Side-chain changes in a minibinder against a RelE/ParE family toxin

The target, a type II toxin-antitoxin system RelE/ParE family toxin from a Myxococcales bacterium: MASLAILDEAAEEVVAAAEYIEEEREGYGRLFLNEYGDKLTQVARFPQSGARLQRRVAGLELRAFSLKRFPYTVVVAVQEGRSVIIAVAHMSREPGYWRDRLDETSS

The starting 85-residue minibinder: DDDDDDVSSARTAFINLLFFFINNNKGKKTSSIEEAKKYVFNFPGSKEEFLDAFIRVIREGRHSDNWSYVRRILVIVPRFYFRPD

Computed backbone of the complex, before any changes:
């Protein structure tokens, strides 16, 4: 139903996460990617099932989809018919560090 | 050429492609990105086969002098391959 896209910065975060996790423990990078992929299915089918993060801004609704086995959260900007992954954030990062990326979703 | 392994030919082709980019991106930057997009988008194997290959490239590519180029190719993957199914 809704299309799903990913910002370049978020795509970089996926690779960095897989790299970091695999370096910490062989085989776990694949487990991370499997769970990430499963989470993307949830985002595509049920974009409003994620935890609300938004203060509404110009029609943007922000949702968070946390992975179970890894300390990462998929941050999604949700609009009618379109969802954009704006971050794949490690939980130790400053909350909301990705806010500057919202200008990219409007261009 | 290898007729004794039943591993998916798509997995082998993806791995060979990424190692080709590792070996051929010494001093060549832009055309390899567009070629990588083409092969990532058209990966013929299963999702599981792709993930195994992706992780193998990370594990082996980290030791490469060309890691920065390999990483740029890998960044293409989350944009085009990890789709719901």

The binder's third and fourth helices lay across a helical face of the target, where nonpolar Ala11, Val14, Val15 and Leu33 are bordered by charged Asp8, Glu19, Glu22, Glu23, Glu26 and Arg30. A target strand carrying Leu4 and Ile6 ran alongside. All structures and binding changes here were computed, and none was measured. Each variant was compared with the reference, the best design up to then.

Leucine in place of binder Asp52, with aspartate in place of Pro84, scored below the reference. Asp52, in the third helix, had formed a salt bridge with target Arg30, and Pro84, in the tail, had rested on target Thr41 and Ala44. No reliable pose emerged, but leucine cannot keep that charge pair.

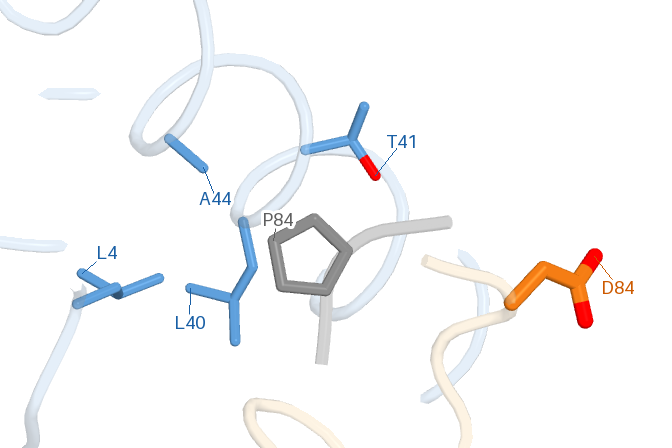
Aspartate at 84, overlaid on the earlier pose near target Leu4, Thr41 and Ala44, with the old side chain gray, the new orange and the target blue. Dashes in these pictures mark polar contacts in a single prediction; a bond that most other predictions lack is treated as absent in the text.

Proline in place of Arg71 and tyrosine in place of Phe82, both in the fourth helix, were together predicted to be deleterious. Arg71 had paired with target Glu19, while Phe82 had touched target Leu33 and Tyr36. The pose was uncertain, though proline both removes the charge and tends to disrupt helices.

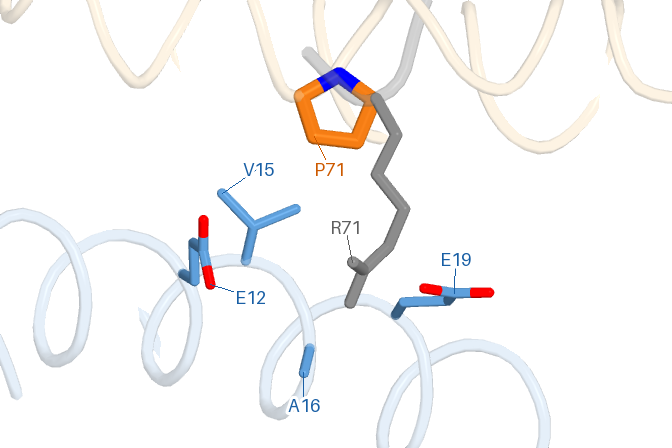
Proline at 71, overlaid on the earlier pose near target Val15 and Glu19.

Aspartate in place of Ile58 made binding far less likely, by the model. This third-helix isoleucine had lain against target Glu19. No dependable pose resulted, but putting a carboxylate beside another plausibly caused repulsion.

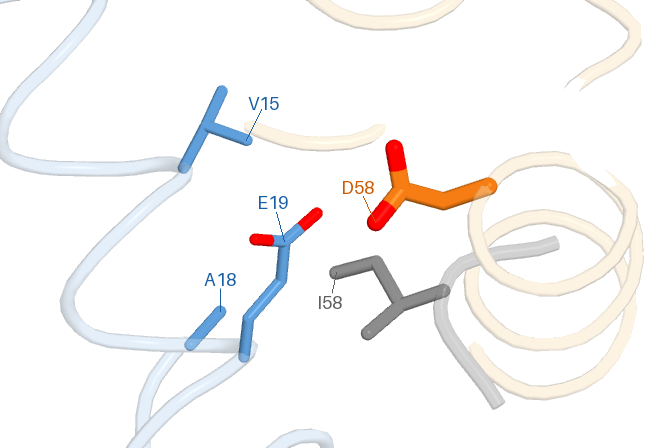
Aspartate at 58, with target Val15, Ala18 and Glu19.

Serine in place of Pro84 was predicted to be neutral. The contacts with target Thr41 and Ala44 disappeared, while binder Arg83 gained a hydrogen bond to the backbone of target Leu4, perhaps compensating.

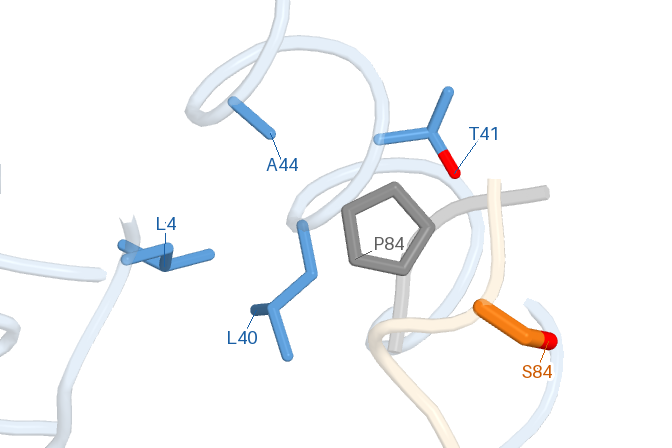
Serine at 84, with target Leu4, Thr41 and Ala44.

Glutamates in place of Asp52 and Pro78 scored far below the reference, with no trustworthy pose. Position 52 kept its charge, but fourth-helix Pro78 had covered target Ala11, Val14 and Val15. Burying an acid there was the likelier problem, although neither change was tested alone.

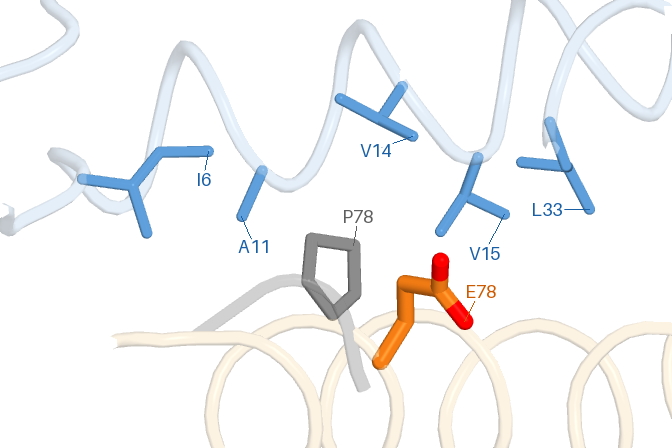
Glutamate at 78, overlaid on the earlier pose near target Ala11, Val14 and Val15.

For leucine in place of Phe54 plus proline in place of Arg71, the predicted effect was negative. The model could not place this binder confidently. Shrinking third-helix Phe54 may have loosened its fit against target Leu33, and proline again ruled out the salt bridge to target Glu19.

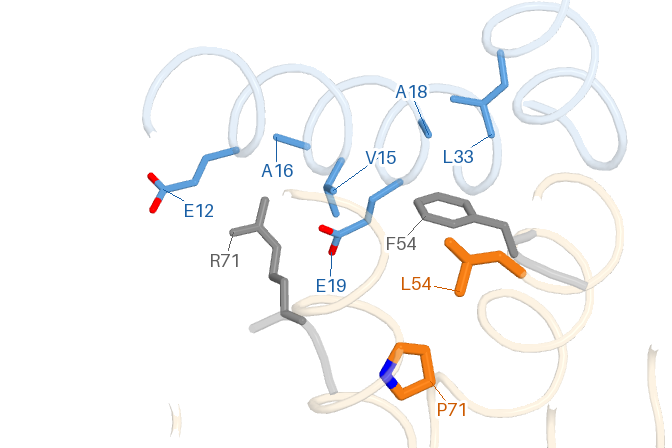
Proline at 71 and leucine at 54, overlaid on the earlier pose near target Glu19 and Leu33.

Glutamate in place of Ile55, tyrosine in place of Phe82 and serine in place of Asp85 were together predicted to be strongly deleterious. Ile55, in the third helix, had nestled among target Glu22, Gly29, Arg30 and Leu33, whereas terminal Asp85 had no lasting contact. The pose was unresolved, but a charge seemed ill suited to that enclosed spot.

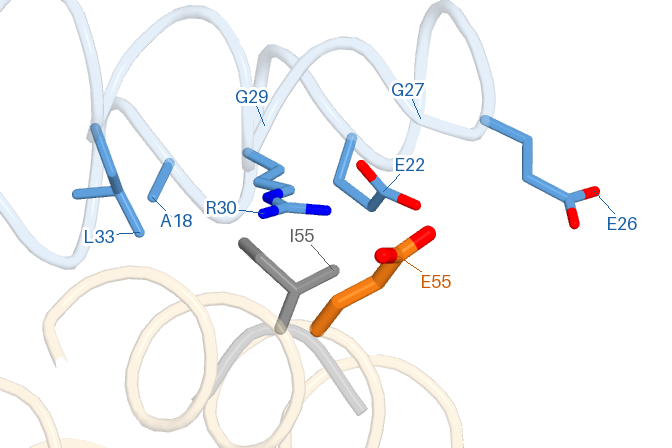
Glutamate at 55, overlaid on the earlier pose near target Glu22, Gly29, Arg30 and Leu33.

Arginine in place of Ile55, isoleucine in place of Leu74 and tyrosine in place of Phe82 scored far below the reference. Fourth-helix Leu74 had touched target Val15, and again no credible pose emerged. Either charge at 55 had now accompanied a large drop, suggesting a nonpolar requirement, though both variants also carried Tyr82.

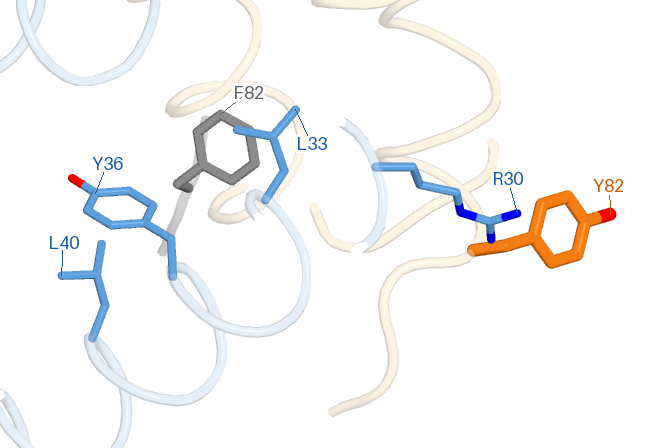
Tyrosine at 82, overlaid on the earlier pose near target Leu33, Tyr36 and Leu40.

Isoleucine in place of Pro84 was predicted to be beneficial, and this variant became the reference. The residue left target Thr41 and Ala44 for Leu4 and Ile6, and binder Asp85 formed a backbone hydrogen bond with Leu4, although binder Pro78 lost its contacts. Isoleucine suits extended backbones and offers nonpolar bulk that serine lacks, which probably helped it settle along the target strand.

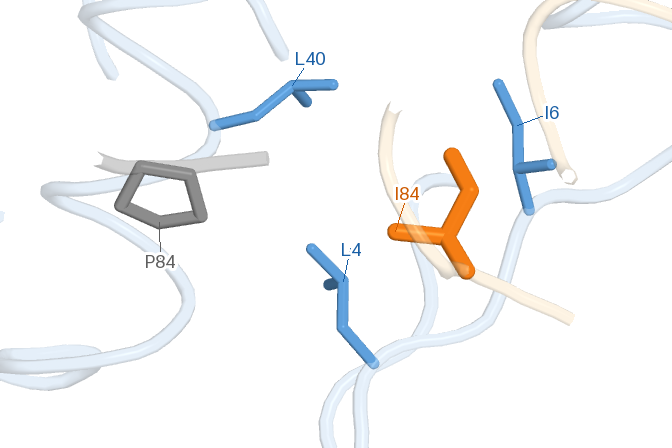
Isoleucine at 84 near target Leu4 and Ile6, with the old binder overlaid on the new pose.

Glycine in place of Pro44, aspartate in place of Glu48 and valine in place of Pro78 scored above the reference, and all were carried forward. Third-helix Asp48 formed a salt bridge with target Arg30, which the glutamate had only grazed. Val78 regained contact with target Ala11 and Val14, a reasonable job for a small hydrophobe. Loop position 44 stayed clear of the target. The gain could not be assigned to any one change.

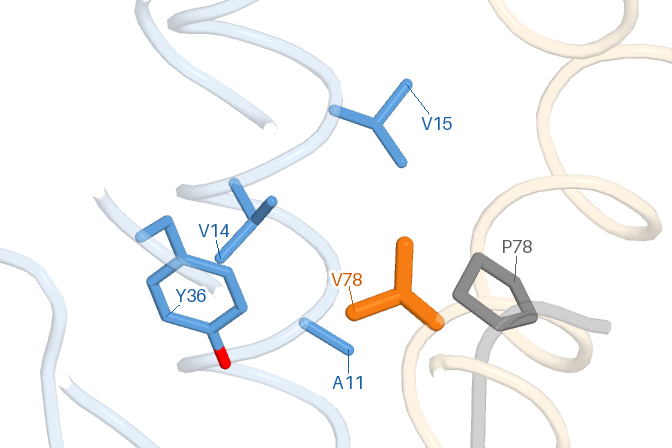
Valine at 78, with target Ala11, Val14 and Val15.

With threonine in place of Val75 and alanine in place of Arg83, the binder was more likely to bind, by the model, and became the reference. Fourth-helix Thr75 kept target Ala11 and Glu12 as neighbors but lost Val15. Ala83, in the tail, brushed target Leu4 and Ile6, which arginine had not steadily reached, and binder Ile84 gained a backbone hydrogen bond with Leu4. A better-seated tail may explain the result, but the changes were not separated.

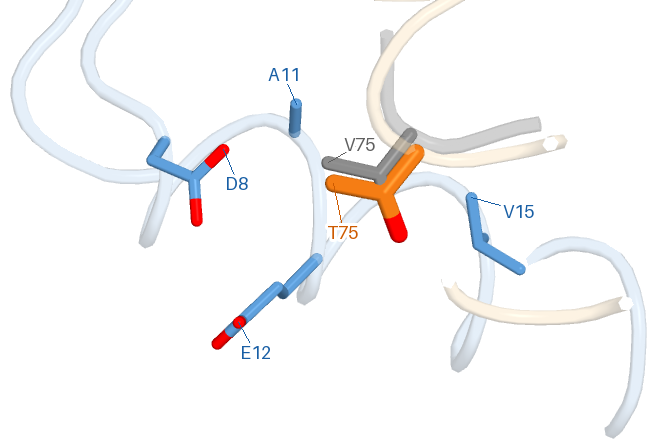
Threonine at 75, with target Ala11, Glu12 and Val15.

Serine in place of Asp48 with arginine in place of Phe82 had a negative predicted effect. Ser48 traded the salt bridge to target Arg30 for hydrogen bonds. Arg82 abandoned the phenylalanine's berth on target Tyr36, Gly37 and Leu40 and bonded to the Leu4 backbone, while binder Ile84 lost its hold on Leu4. The new polar contacts apparently did not repay those losses.

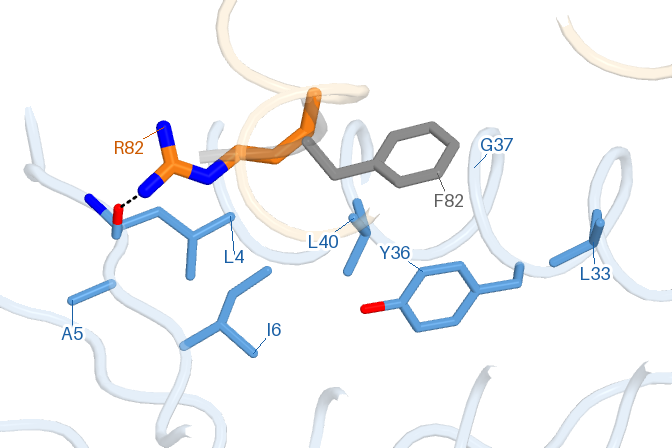
Arginine at 82, with target Leu4, Tyr36, Gly37 and Leu40.

Arginine in place of Leu51, in the third helix, scored below the reference. It kept leucine's contacts with target Arg30, Leu33 and Asn34 and added a hydrogen bond to Asn34. However, binder Lys47 lost its bonds to target Asn34 and Asp38, perhaps because the new positive charge crowded it.

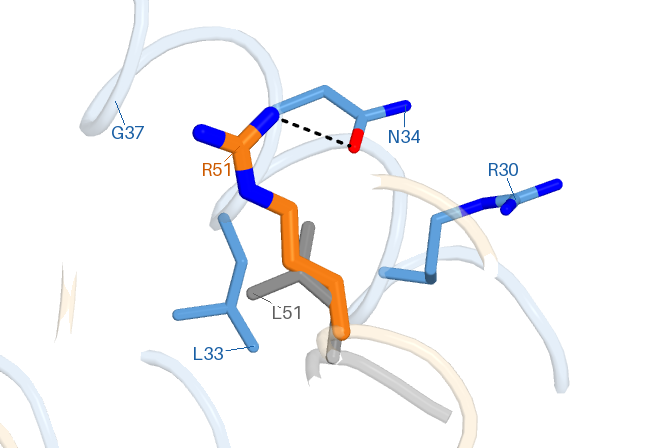
Arginine at 51, with target Arg30, Leu33 and Asn34.

Proline in place of Asp85 was predicted to be deleterious. The aspartate had only skimmed target Ser3, but neighboring Ile84 now lost both its packing and its backbone hydrogen bond with target Leu4. Proline restricts the preceding residue's conformation, which may have pulled the tail out of line.

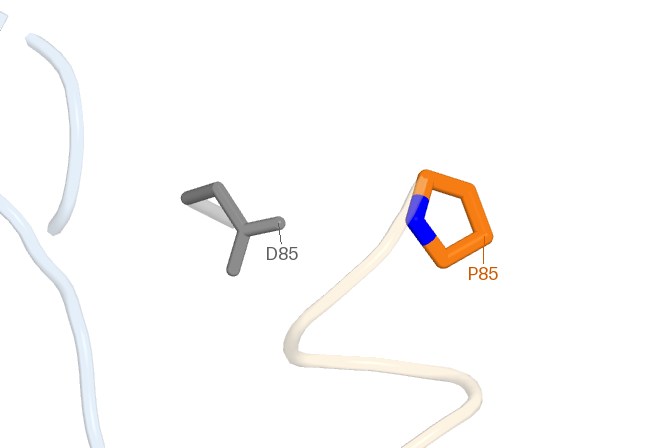
Proline at 85, with the old binder overlaid on the new pose and no target residue close enough to draw.

Lysine in place of Arg59 scored level with the reference and was not kept. This third-helix position retained its salt bridges to target Glu22 and Glu26 despite less packing on Glu26, suggesting that either positive side chain could serve.

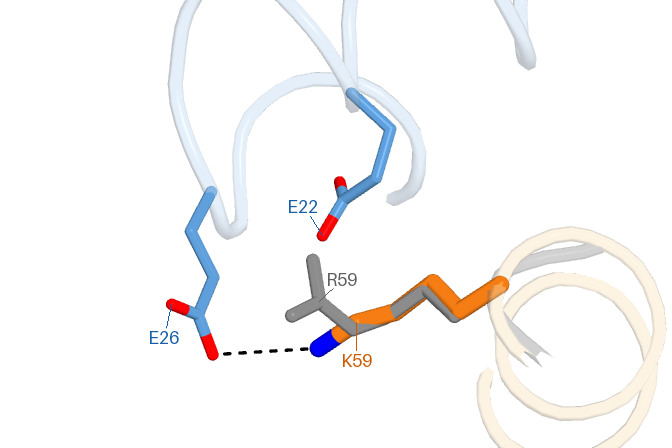
Lysine at 59, with target Glu22 and Glu26.

Leucine in place of Asn25 with proline in place of Asp85 made binding less likely, by the model. Position 25, in the first helix, had no stable target contact either way. Pro85 reached target Met1, but binder Ile84 again let go of target Leu4, echoing the result with proline alone.

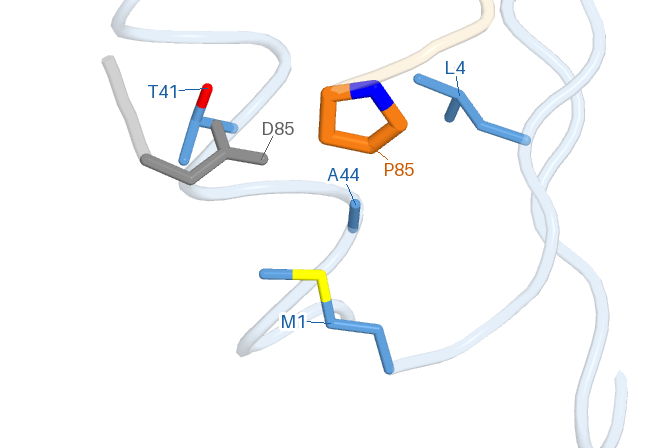
Proline at 85 near target Met1 and Leu4, with the old binder overlaid on the new pose.

The best design carried Gly44, Asp48, Thr75, Val78, Ala83 and Ile84. It scored far above the start, with a confidently predicted interface.

Its sequence: DDDDDDVSSARTAFINLLFFFINNNKGKKTSSIEEAKKYVFNFGGSKDEFLDAFIRVIREGRHSDNWSYVRRILTIVVRFYFAID

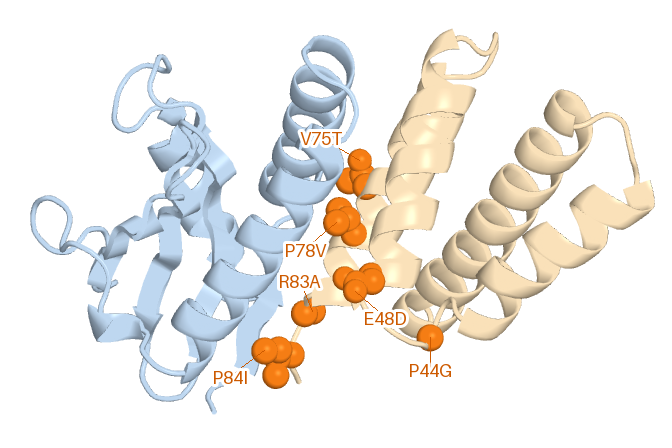
The final complex, with the target pale blue, the binder pale orange and the changed side chains as orange spheres.

Overall, the predictions favored a nonpolar center, with binder Leu51, Phe54 and Ile55 around target Leu33, Ile58 against Ala18 and Glu19, Leu74 on Val15, Val78 on Ala11, and Phe82 on Tyr36 and Leu40. Around it they favored complementary charges: binder Asp48 and Asp52 for target Arg30, Lys47 for Asp38, arginine or lysine at 59 for Glu22 and Glu26, Arg62 for Glu23, and Arg72 and Arg79 for Asp8. They also favored a branched hydrophobe at 84, with its backbone bonded to target Leu4. They disfavored charge at 51 or 58 and proline at 85, and, on evidence from combined changes only, charge at 55, 78 or 82 and proline at 71.